# Fitting a helical minibinder to a DUF3509 protein

A phenylalanine in a proline-rich loop is the landmark of this site on the target, a DUF3509 domain-containing protein from Pseudomonadaceae. The sequence used here may represent just one domain of the protein.

Target sequence: MTTPITRNTAMRLASEAFVPYGCKVRSHEADDSFSLTVHDLQGQVVLSIENIQSTQYANPLRLAGVIGQARADLQRQGRNLDPWAMPFIPDPEVLPEAPPVY

Starting minibinder, 84 residues: SDYEEMERYMQELVAAILRRFKVKTWEELMDAFDKYRDEMVELFDEMGEPLTAQDVDNLRRMLERMSPAQRERFFRGAQEIARQ

The two are predicted to dock like this:
């Protein structure tokens, strides 16, 4: 019953998880993995995670764990991050902005 | 969509918790994570989903961050699955 998150979805989720820092994600088609780097406001790399494989990103619980640990590592460096949560259920009080045909 | 698939995956896990531990409310679900964490690991392994205790902790955190409206919709879906 494993429900895979696609690599592209995982990359999108990871790229949004480190505001206000910049985050770049890079896919690796040959082994179905991706890497990410987090940069400070001066462009210095402050965190790098390579080779995030499908065994890590395809399960939403594990992806949340990878991102959460990365955030905790940055916070231990004294860095302030905006609040973030794994976004998997839309708020039911917010209607879809438009039907797909808009 | 990917989010609907993620929601269904999590609802199936929670539905198993509801059946196994006779959980009827959201509060009882949160209490179950406290009381039965290791038993949940065994339950999921029996289901063919070999999750770790850390994965169970991550599931709990994701659920705790839901708004009250999200919780109600999610929990109702998990209950429907549990009745099947």
């Amino acid at each position: 019953m494993t429900t895979p998150i696609t690599r592209n979805t995982a990359m999108r989720l990871a790229s949004e998880a480190f505001v206000p820092y910049g985050c770049k994600v890079r896919s690796h088609e040959a082994d179905d993995s991706f890497s990410l780097t987090v940069h400070d406001l001066q462009g210095q790399v402050v965190l790098s995670i390579e080779n995030i494989q499908s065994t890590q990103y395809a399960n939403p619980l594990r992806l949340a764990g990878v991102i959460g640990q990365a955030r905790a590592d940055l916070q231990r460096q004294g860095r302030n991050l905006d609040p973030w949560a794994m976004p998997f259920i839309p708020d039911p009080e917010v209607l879809p902005e438009a039907p797909p045909v808009y | 969509s990917d989010y609907e698939e993620m929601e269904r995956y999590m609802q199936e896990l929670v539905a198993a918790i509801l059946r196994r531990f006779k959980v009827k409310t959201w509060e009882e679900l949160m209490d179950a994570f406290d009381k039965y964490r290791d038993e949940m690991v065994e339950l999921f392994d029996e289901m063919g989903e070999p999750l770790t205790a850390q994965d169970v902790d991550n599931l709990r955190r994701m659920l705790e961050r839901m708004s009250p409206a999200q919780r109600e919709r999610f929990f109702r879906g998990a209950q429907e699955i549990a009745r099947q």

Target Phe88 initially lies against binder Met6, Met10, Met62, Met66 and Phe74. The binder's first helix also runs past the target's N-terminus, while its third meets the target helix that begins with Pro60, Leu61 and Arg62.

Each step makes one or two replacements in the reference, the best design so far. Every structure here is a model, and every gain, loss or lack of change is estimated by computation rather than measured.

## Step 1: p.Tyr3Arg

With p.Tyr3Arg, predicted binding is weaker, and the starting design remains the reference. The tyrosine, in helix 1, rests against target Leu13 and Pro87, whereas arginine leaves both and touches Phe88. A broad ring probably suits these nonpolar neighbours better than a flexible, charged chain.

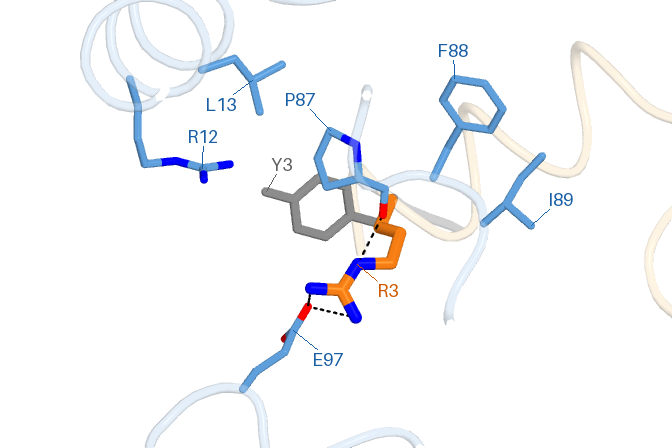
Close-up of p.Tyr3Arg, with the old side chain gray, the new one orange and target residues, including Leu13, Pro87 and Phe88, blue. Only one of the repeated predictions is pictured each time, with dashes for its possible hydrogen bonds; a bond that most other predictions lack is treated as absent in the text.

## Step 2: p.Met47Tyr

The predicted effect of p.Met47Tyr is neutral, so it is not kept. Both side chains reach from helix 2 to target Met1, and the aromatic ring finds no additional partner.

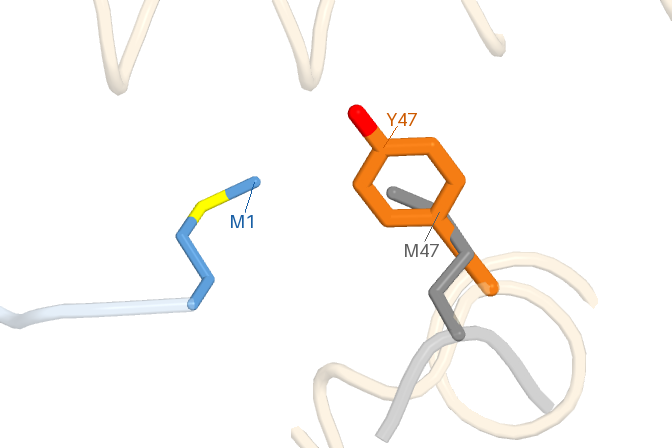
The p.Met47Tyr replacement beside target Met1.

## Step 3: p.Asp2Tyr and p.Leu59Phe

Together, p.Asp2Tyr and p.Leu59Phe rank lower and are dropped. In the reference, binder Asp2 hydrogen-bonds to target Thr9 from the start of helix 1, and binder Leu59 meets target Leu61 from helix 3. Neither new ring can be placed reliably. A lost hydrogen bond or crowding by the larger side chains could be responsible.

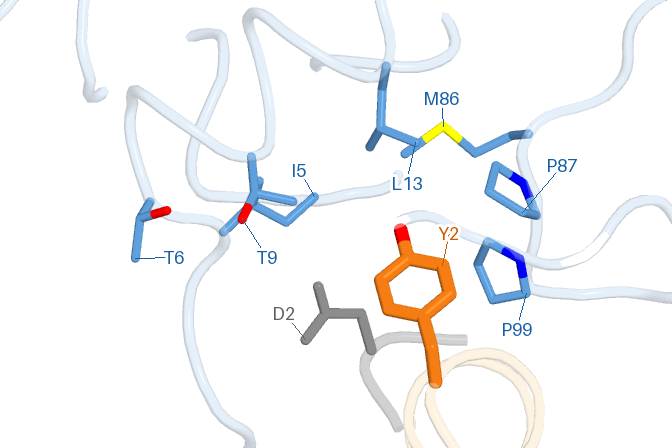
The p.Asp2Tyr replacement with target residues including Thr6, Thr9 and Leu13.

## Step 4: p.Tyr9Phe and p.Arg65Gln

Predicted affinity is essentially unchanged by p.Tyr9Phe with p.Arg65Gln, and the reference stands. Without its hydroxyl, the helix 1 ring loses a hydrogen bond to target Asn59 and trades Thr2 and Thr3 for Pro4, but stays against Met1, Asn59 and Pro60. In helix 3, glutamine touches target Ala85 as arginine does. Binder Tyr3 also slips off target Leu13. The ring's packing may matter more than its hydrogen bond, although the paired replacements could offset each other.

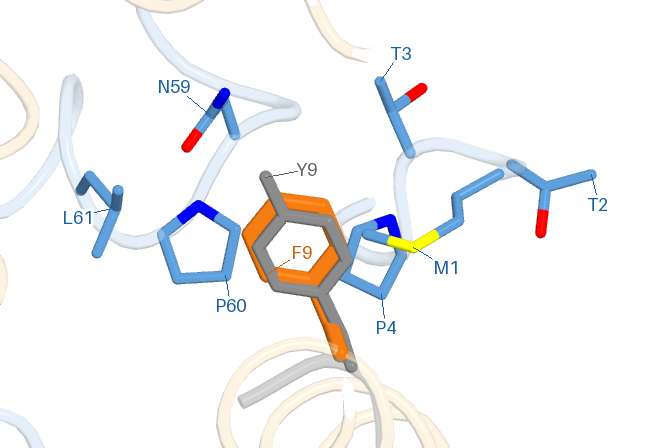
The p.Tyr9Phe replacement among target residues including Met1, Pro4, Asn59 and Pro60.

## Step 5: p.Gln70Leu

The p.Gln70Leu design ranks about level with the reference and is set aside. This helix 4 position switches from target Ile89 to Phe88, so the more hydrophobic side chain seems merely to exchange one contact for another.

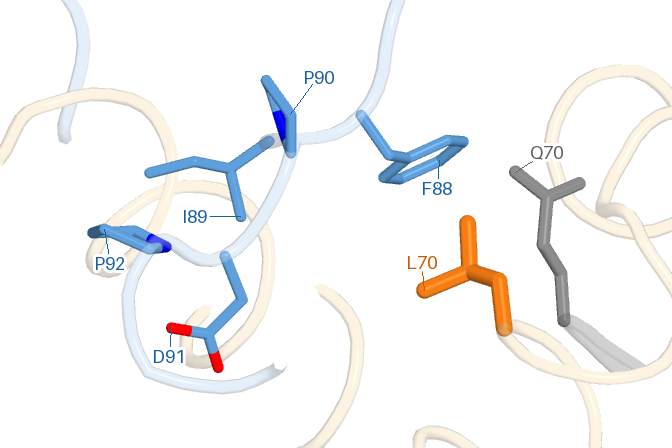
The p.Gln70Leu replacement by the target loop from Phe88 to Pro92.

## Step 6: p.Leu13Trp

Predicted binding is far weaker with p.Leu13Trp, which is discarded. Binder Leu13, in helix 1, lies against target Met1, but the tryptophan's position is uncertain. The bulky indole may not fit where leucine does, though no dependable contacts confirm this.

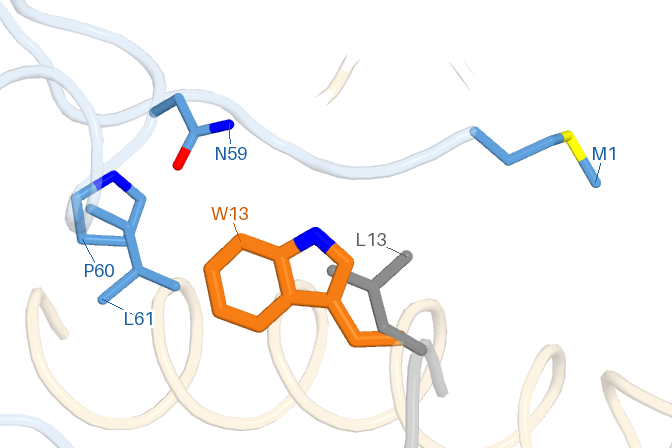
The p.Leu13Trp replacement with target Met1, Asn59, Pro60 and Leu61.

## Step 7: p.Leu51Met and p.Arg65His

Combining p.Leu51Met and p.Arg65His has no appreciable predicted effect, and neither is retained. The loop leucine only grazes target Asn59, Leu61 and Arg62, while methionine settles against Leu61. Histidine preserves the contact with target Ala85. Elsewhere, binder Asp2 gains hydrogen bonding to target Thr6 and binder Met6 reaches target Pro4, but binder Asp55 loses its packing against target Arg62. These shifts may simply cancel.

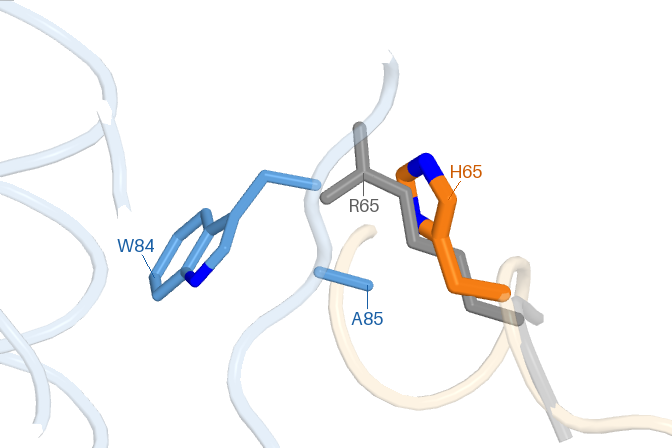
The p.Arg65His replacement next to target Trp84 and Ala85.

## Step 8: p.Glu49Asp

Predicted binding stays much the same with p.Glu49Asp, so glutamate remains. The shorter loop side chain gives up a hydrogen bond to target Thr2 and leans on target Met1, which binder Glu12 no longer touches. That hydrogen bond appears dispensable.

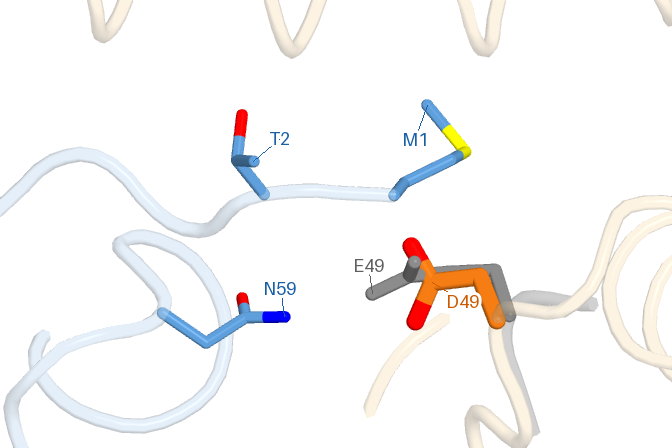
The p.Glu49Asp replacement near target Met1, Thr2 and Asn59.

## Step 9: p.Met62Arg and p.Arg65Lys

The helix 3 pair p.Met62Arg and p.Arg65Lys is predicted to impair binding and is rejected. Binder Met62 bridges the target helix (Pro60, Leu61, Ala64) and loop (Met86, Phe88). Arginine abandons the helix and lies along target Ala85, Met86 and Phe88, hydrogen-bonding to the Met86 backbone. Lysine keeps the contact with target Ala85 and bonds to the Trp84 backbone, while binder Tyr9 picks up target Leu61. The new interactions probably cannot make up for the lost hydrophobic bridge, although neither replacement is tested alone.

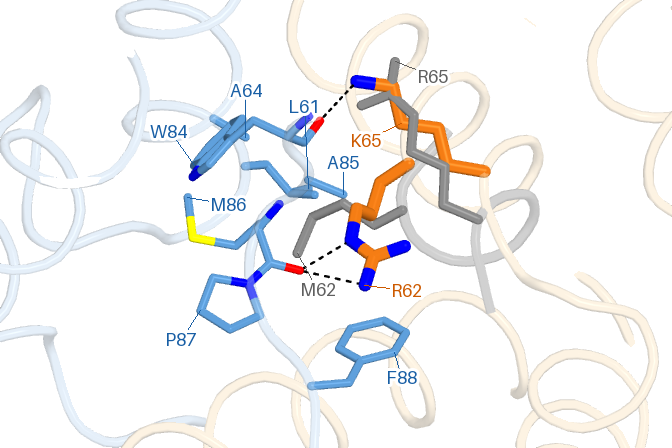
The p.Met62Arg and p.Arg65Lys replacements with target Leu61, Ala64 and Trp84 through Phe88.

## Step 10: p.Glu12Arg and p.Asp57Glu

The ranking hardly moves with p.Glu12Arg and p.Asp57Glu, leaving the reference in place. Position 12, in helix 1, touches target Met1 with either charge, perhaps through the aliphatic stem both side chains share. Position 57, in helix 3, has no lasting target contact in either form.

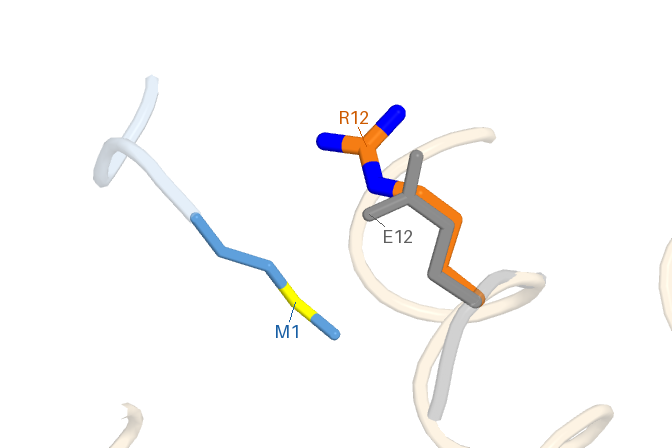
The p.Glu12Arg replacement alongside target Met1.

## Step 11: p.Glu5Ala and p.Arg65Ala

Predicted affinity is higher with p.Glu5Ala and p.Arg65Ala, and this design becomes the reference. In helix 1, glutamate only brushes target Thr3 and Pro4, whereas alanine sits against Pro4. Binder Met6 also reaches that proline, and binder Asp2 hydrogen-bonds to target Thr6. In helix 3, Ala65 retains little of arginine's contact with target Ala85. Small, helix-favoring side chains may let the binder seat more closely, but the benefit cannot be assigned to either alanine.

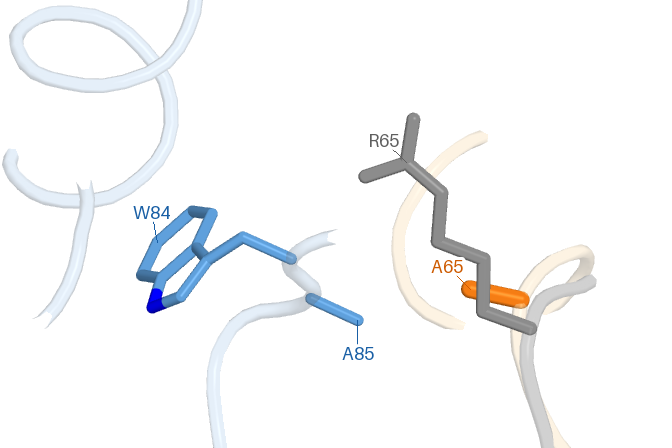
The p.Arg65Ala replacement opposite target Trp84 and Ala85.

## Step 12: p.Met10Tyr and p.Ala65Glu

The predicted effect of p.Met10Tyr with p.Ala65Glu is strongly negative, so both are dropped. In the reference, binder Met10 extends from helix 1 to target Leu61 and Phe88, and binder Ala65 skims target Ala85. The model gives no trustworthy placement for either new residue. A rigid, hydroxyl-bearing ring may disrupt the hydrophobic centre of the interface, though the glutamate could also contribute.

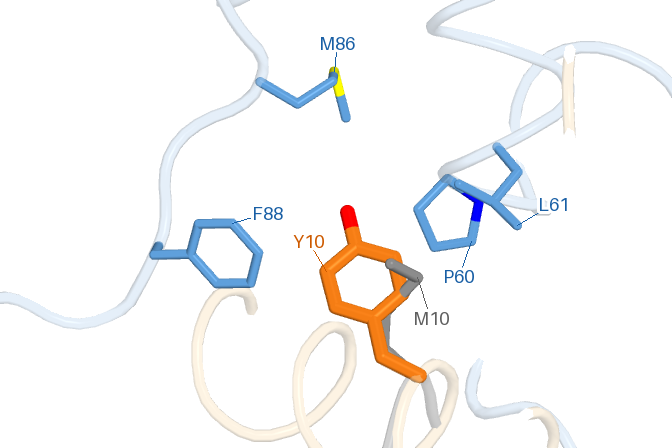
The p.Met10Tyr replacement amid target Pro60, Leu61, Met86 and Phe88.

## Step 13: p.Ser67Arg

The p.Ser67Arg replacement is predicted to improve binding and is carried forward. From the loop before helix 4, serine makes only glancing contact with target Asp91, and arginine does little more with Glu93 and Val94. Further away, binder Tyr3 gains target Ile89 and Pro90, binder Glu7 forms a main-chain hydrogen bond with target Phe88, and binder Arg73 leaves target Pro90. A positive charge plausibly suits this acidic stretch, but the arginine's direct contacts are too slight to explain the gain.

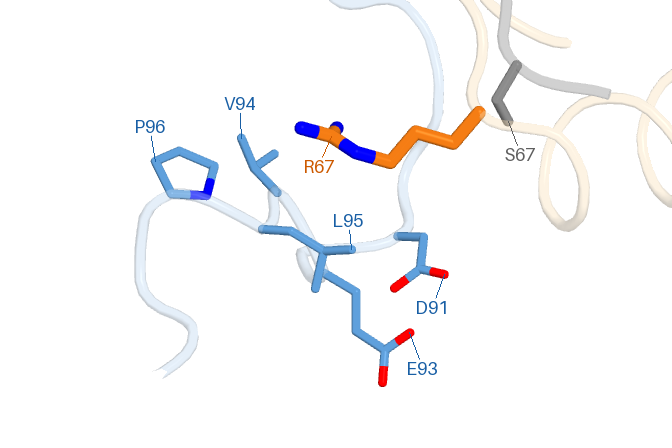
The p.Ser67Arg replacement with target residues including Asp91, Glu93 and Val94.

## Step 14: p.Glu49Gln and p.Gln54Gly

With p.Glu49Gln and p.Gln54Gly, predicted binding is stronger, and both enter the reference. Binder Glu49, which by now rests on target Met1, gives way to a loop glutamine that hydrogen-bonds to the Met1 backbone. An amide can donate a hydrogen bond where a carboxylate cannot, which may help. Position 54, in helix 3, has no persistent target contact before or after, but an indirect effect of glycine remains possible.

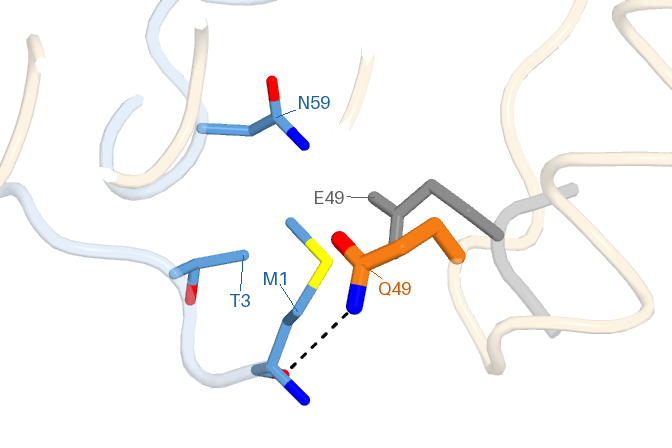
The p.Glu49Gln replacement near target Met1, Thr3 and Asn59.

## Step 15: p.Asn58Gln

Predicted affinity is lower with p.Asn58Gln, so asparagine stays. From helix 3, it both touches target Leu61 and hydrogen-bonds to its backbone. Glutamine contacts target Leu61 and Ala64 but loses the bond, suggesting that the extra methylene carries the amide too far. Binder Tyr3 also releases target Ile89 and Pro90, and binder Met6 releases target Pro4. New contacts from binder Met47 and Ala69 to target Met1 and Pro92, respectively, apparently do not compensate.

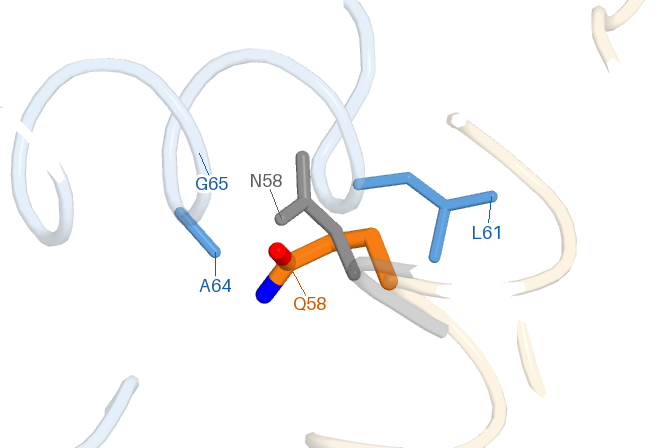
The p.Asn58Gln replacement beside target Leu61, Ala64 and Gly65.

## Step 16: p.Glu80Arg

Reversing a charge with p.Glu80Arg leaves predicted binding about the same, and it is not adopted. Neither side chain engages the target consistently from this part of helix 4. A main-chain hydrogen bond appears between binder Ala65 and target Glu97, without evident benefit.

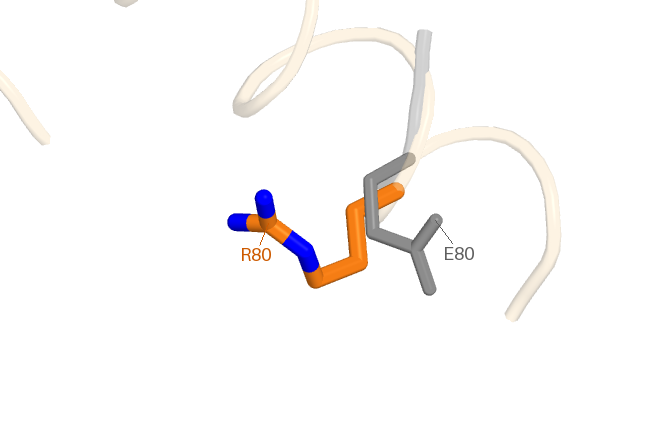
The p.Glu80Arg replacement, with no target residue near enough to draw.

## Step 17: p.Glu72Lys

The p.Glu72Lys design ranks roughly alongside the reference, which is retained. This helix 4 position has no stable target partner with either charge, which probably explains the indifference.

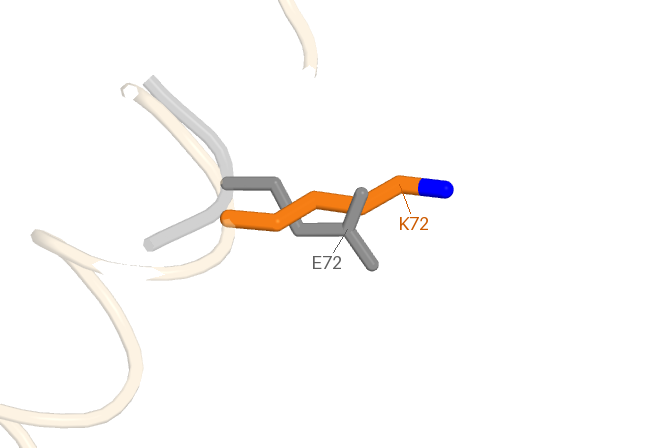
The p.Glu72Lys replacement, with no target residue within drawing range.

## The resulting design

The best design overall comes from step 14 and carries p.Glu5Ala, p.Glu49Gln, p.Gln54Gly, p.Arg65Ala and p.Ser67Arg. It ranks far higher than the start, and its interface is predicted with confidence. In this model, binder Arg67 forms salt bridges with target Asp91 and Glu93, supporting the electrostatic reading of step 13.

Final sequence: SDYEAMERYMQELVAAILRRFKVKTWEELMDAFDKYRDEMVELFDEMGQPLTAGDVDNLRRMLEAMRPAQRERFFRGAQEIARQ

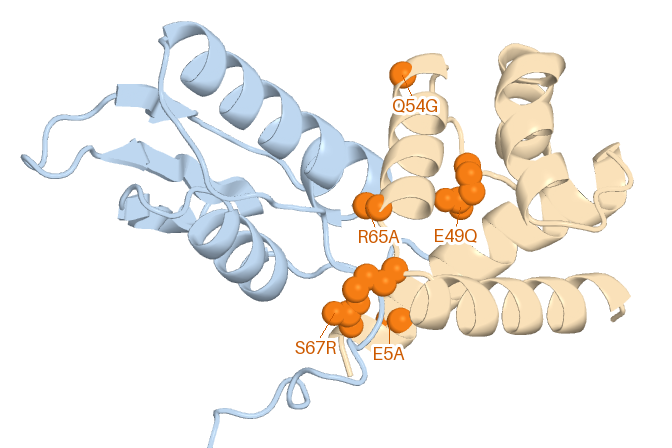
The whole final complex, with the target pale blue, the binder pale orange and side chains that differ from the start as orange spheres.

## What this target wants from a binder

The predictions favor a pliable hydrophobic centre, with binder Met6, Met10 and Met62 linking target Phe88 to Pro60 and Leu61, supported by binder Leu59, Met66 and Phe74. Around it, they favor an aromatic ring at binder position 3 against the proline-rich loop, leucine at 13 against target Met1, and asparagine at 58 for the backbone of target Leu61.

At the rim, the best model matches charges: binder Asp2 and Asp55 pair with target Arg12 and Arg62, respectively, and binder Arg67 faces the acidic loop. Alanines at binder positions 5 and 65 are favored as a pair, as are Gln49 and Gly54. Charge reversals at 12, 72 and 80 appear to matter little.

The predictions argue against arginine at binder position 3, tryptophan at 13 and a longer amide at 58. Less certainly, because the evidence comes from paired replacements, they also discourage a charge at 62 and aromatic rings at 2, 10 and 59.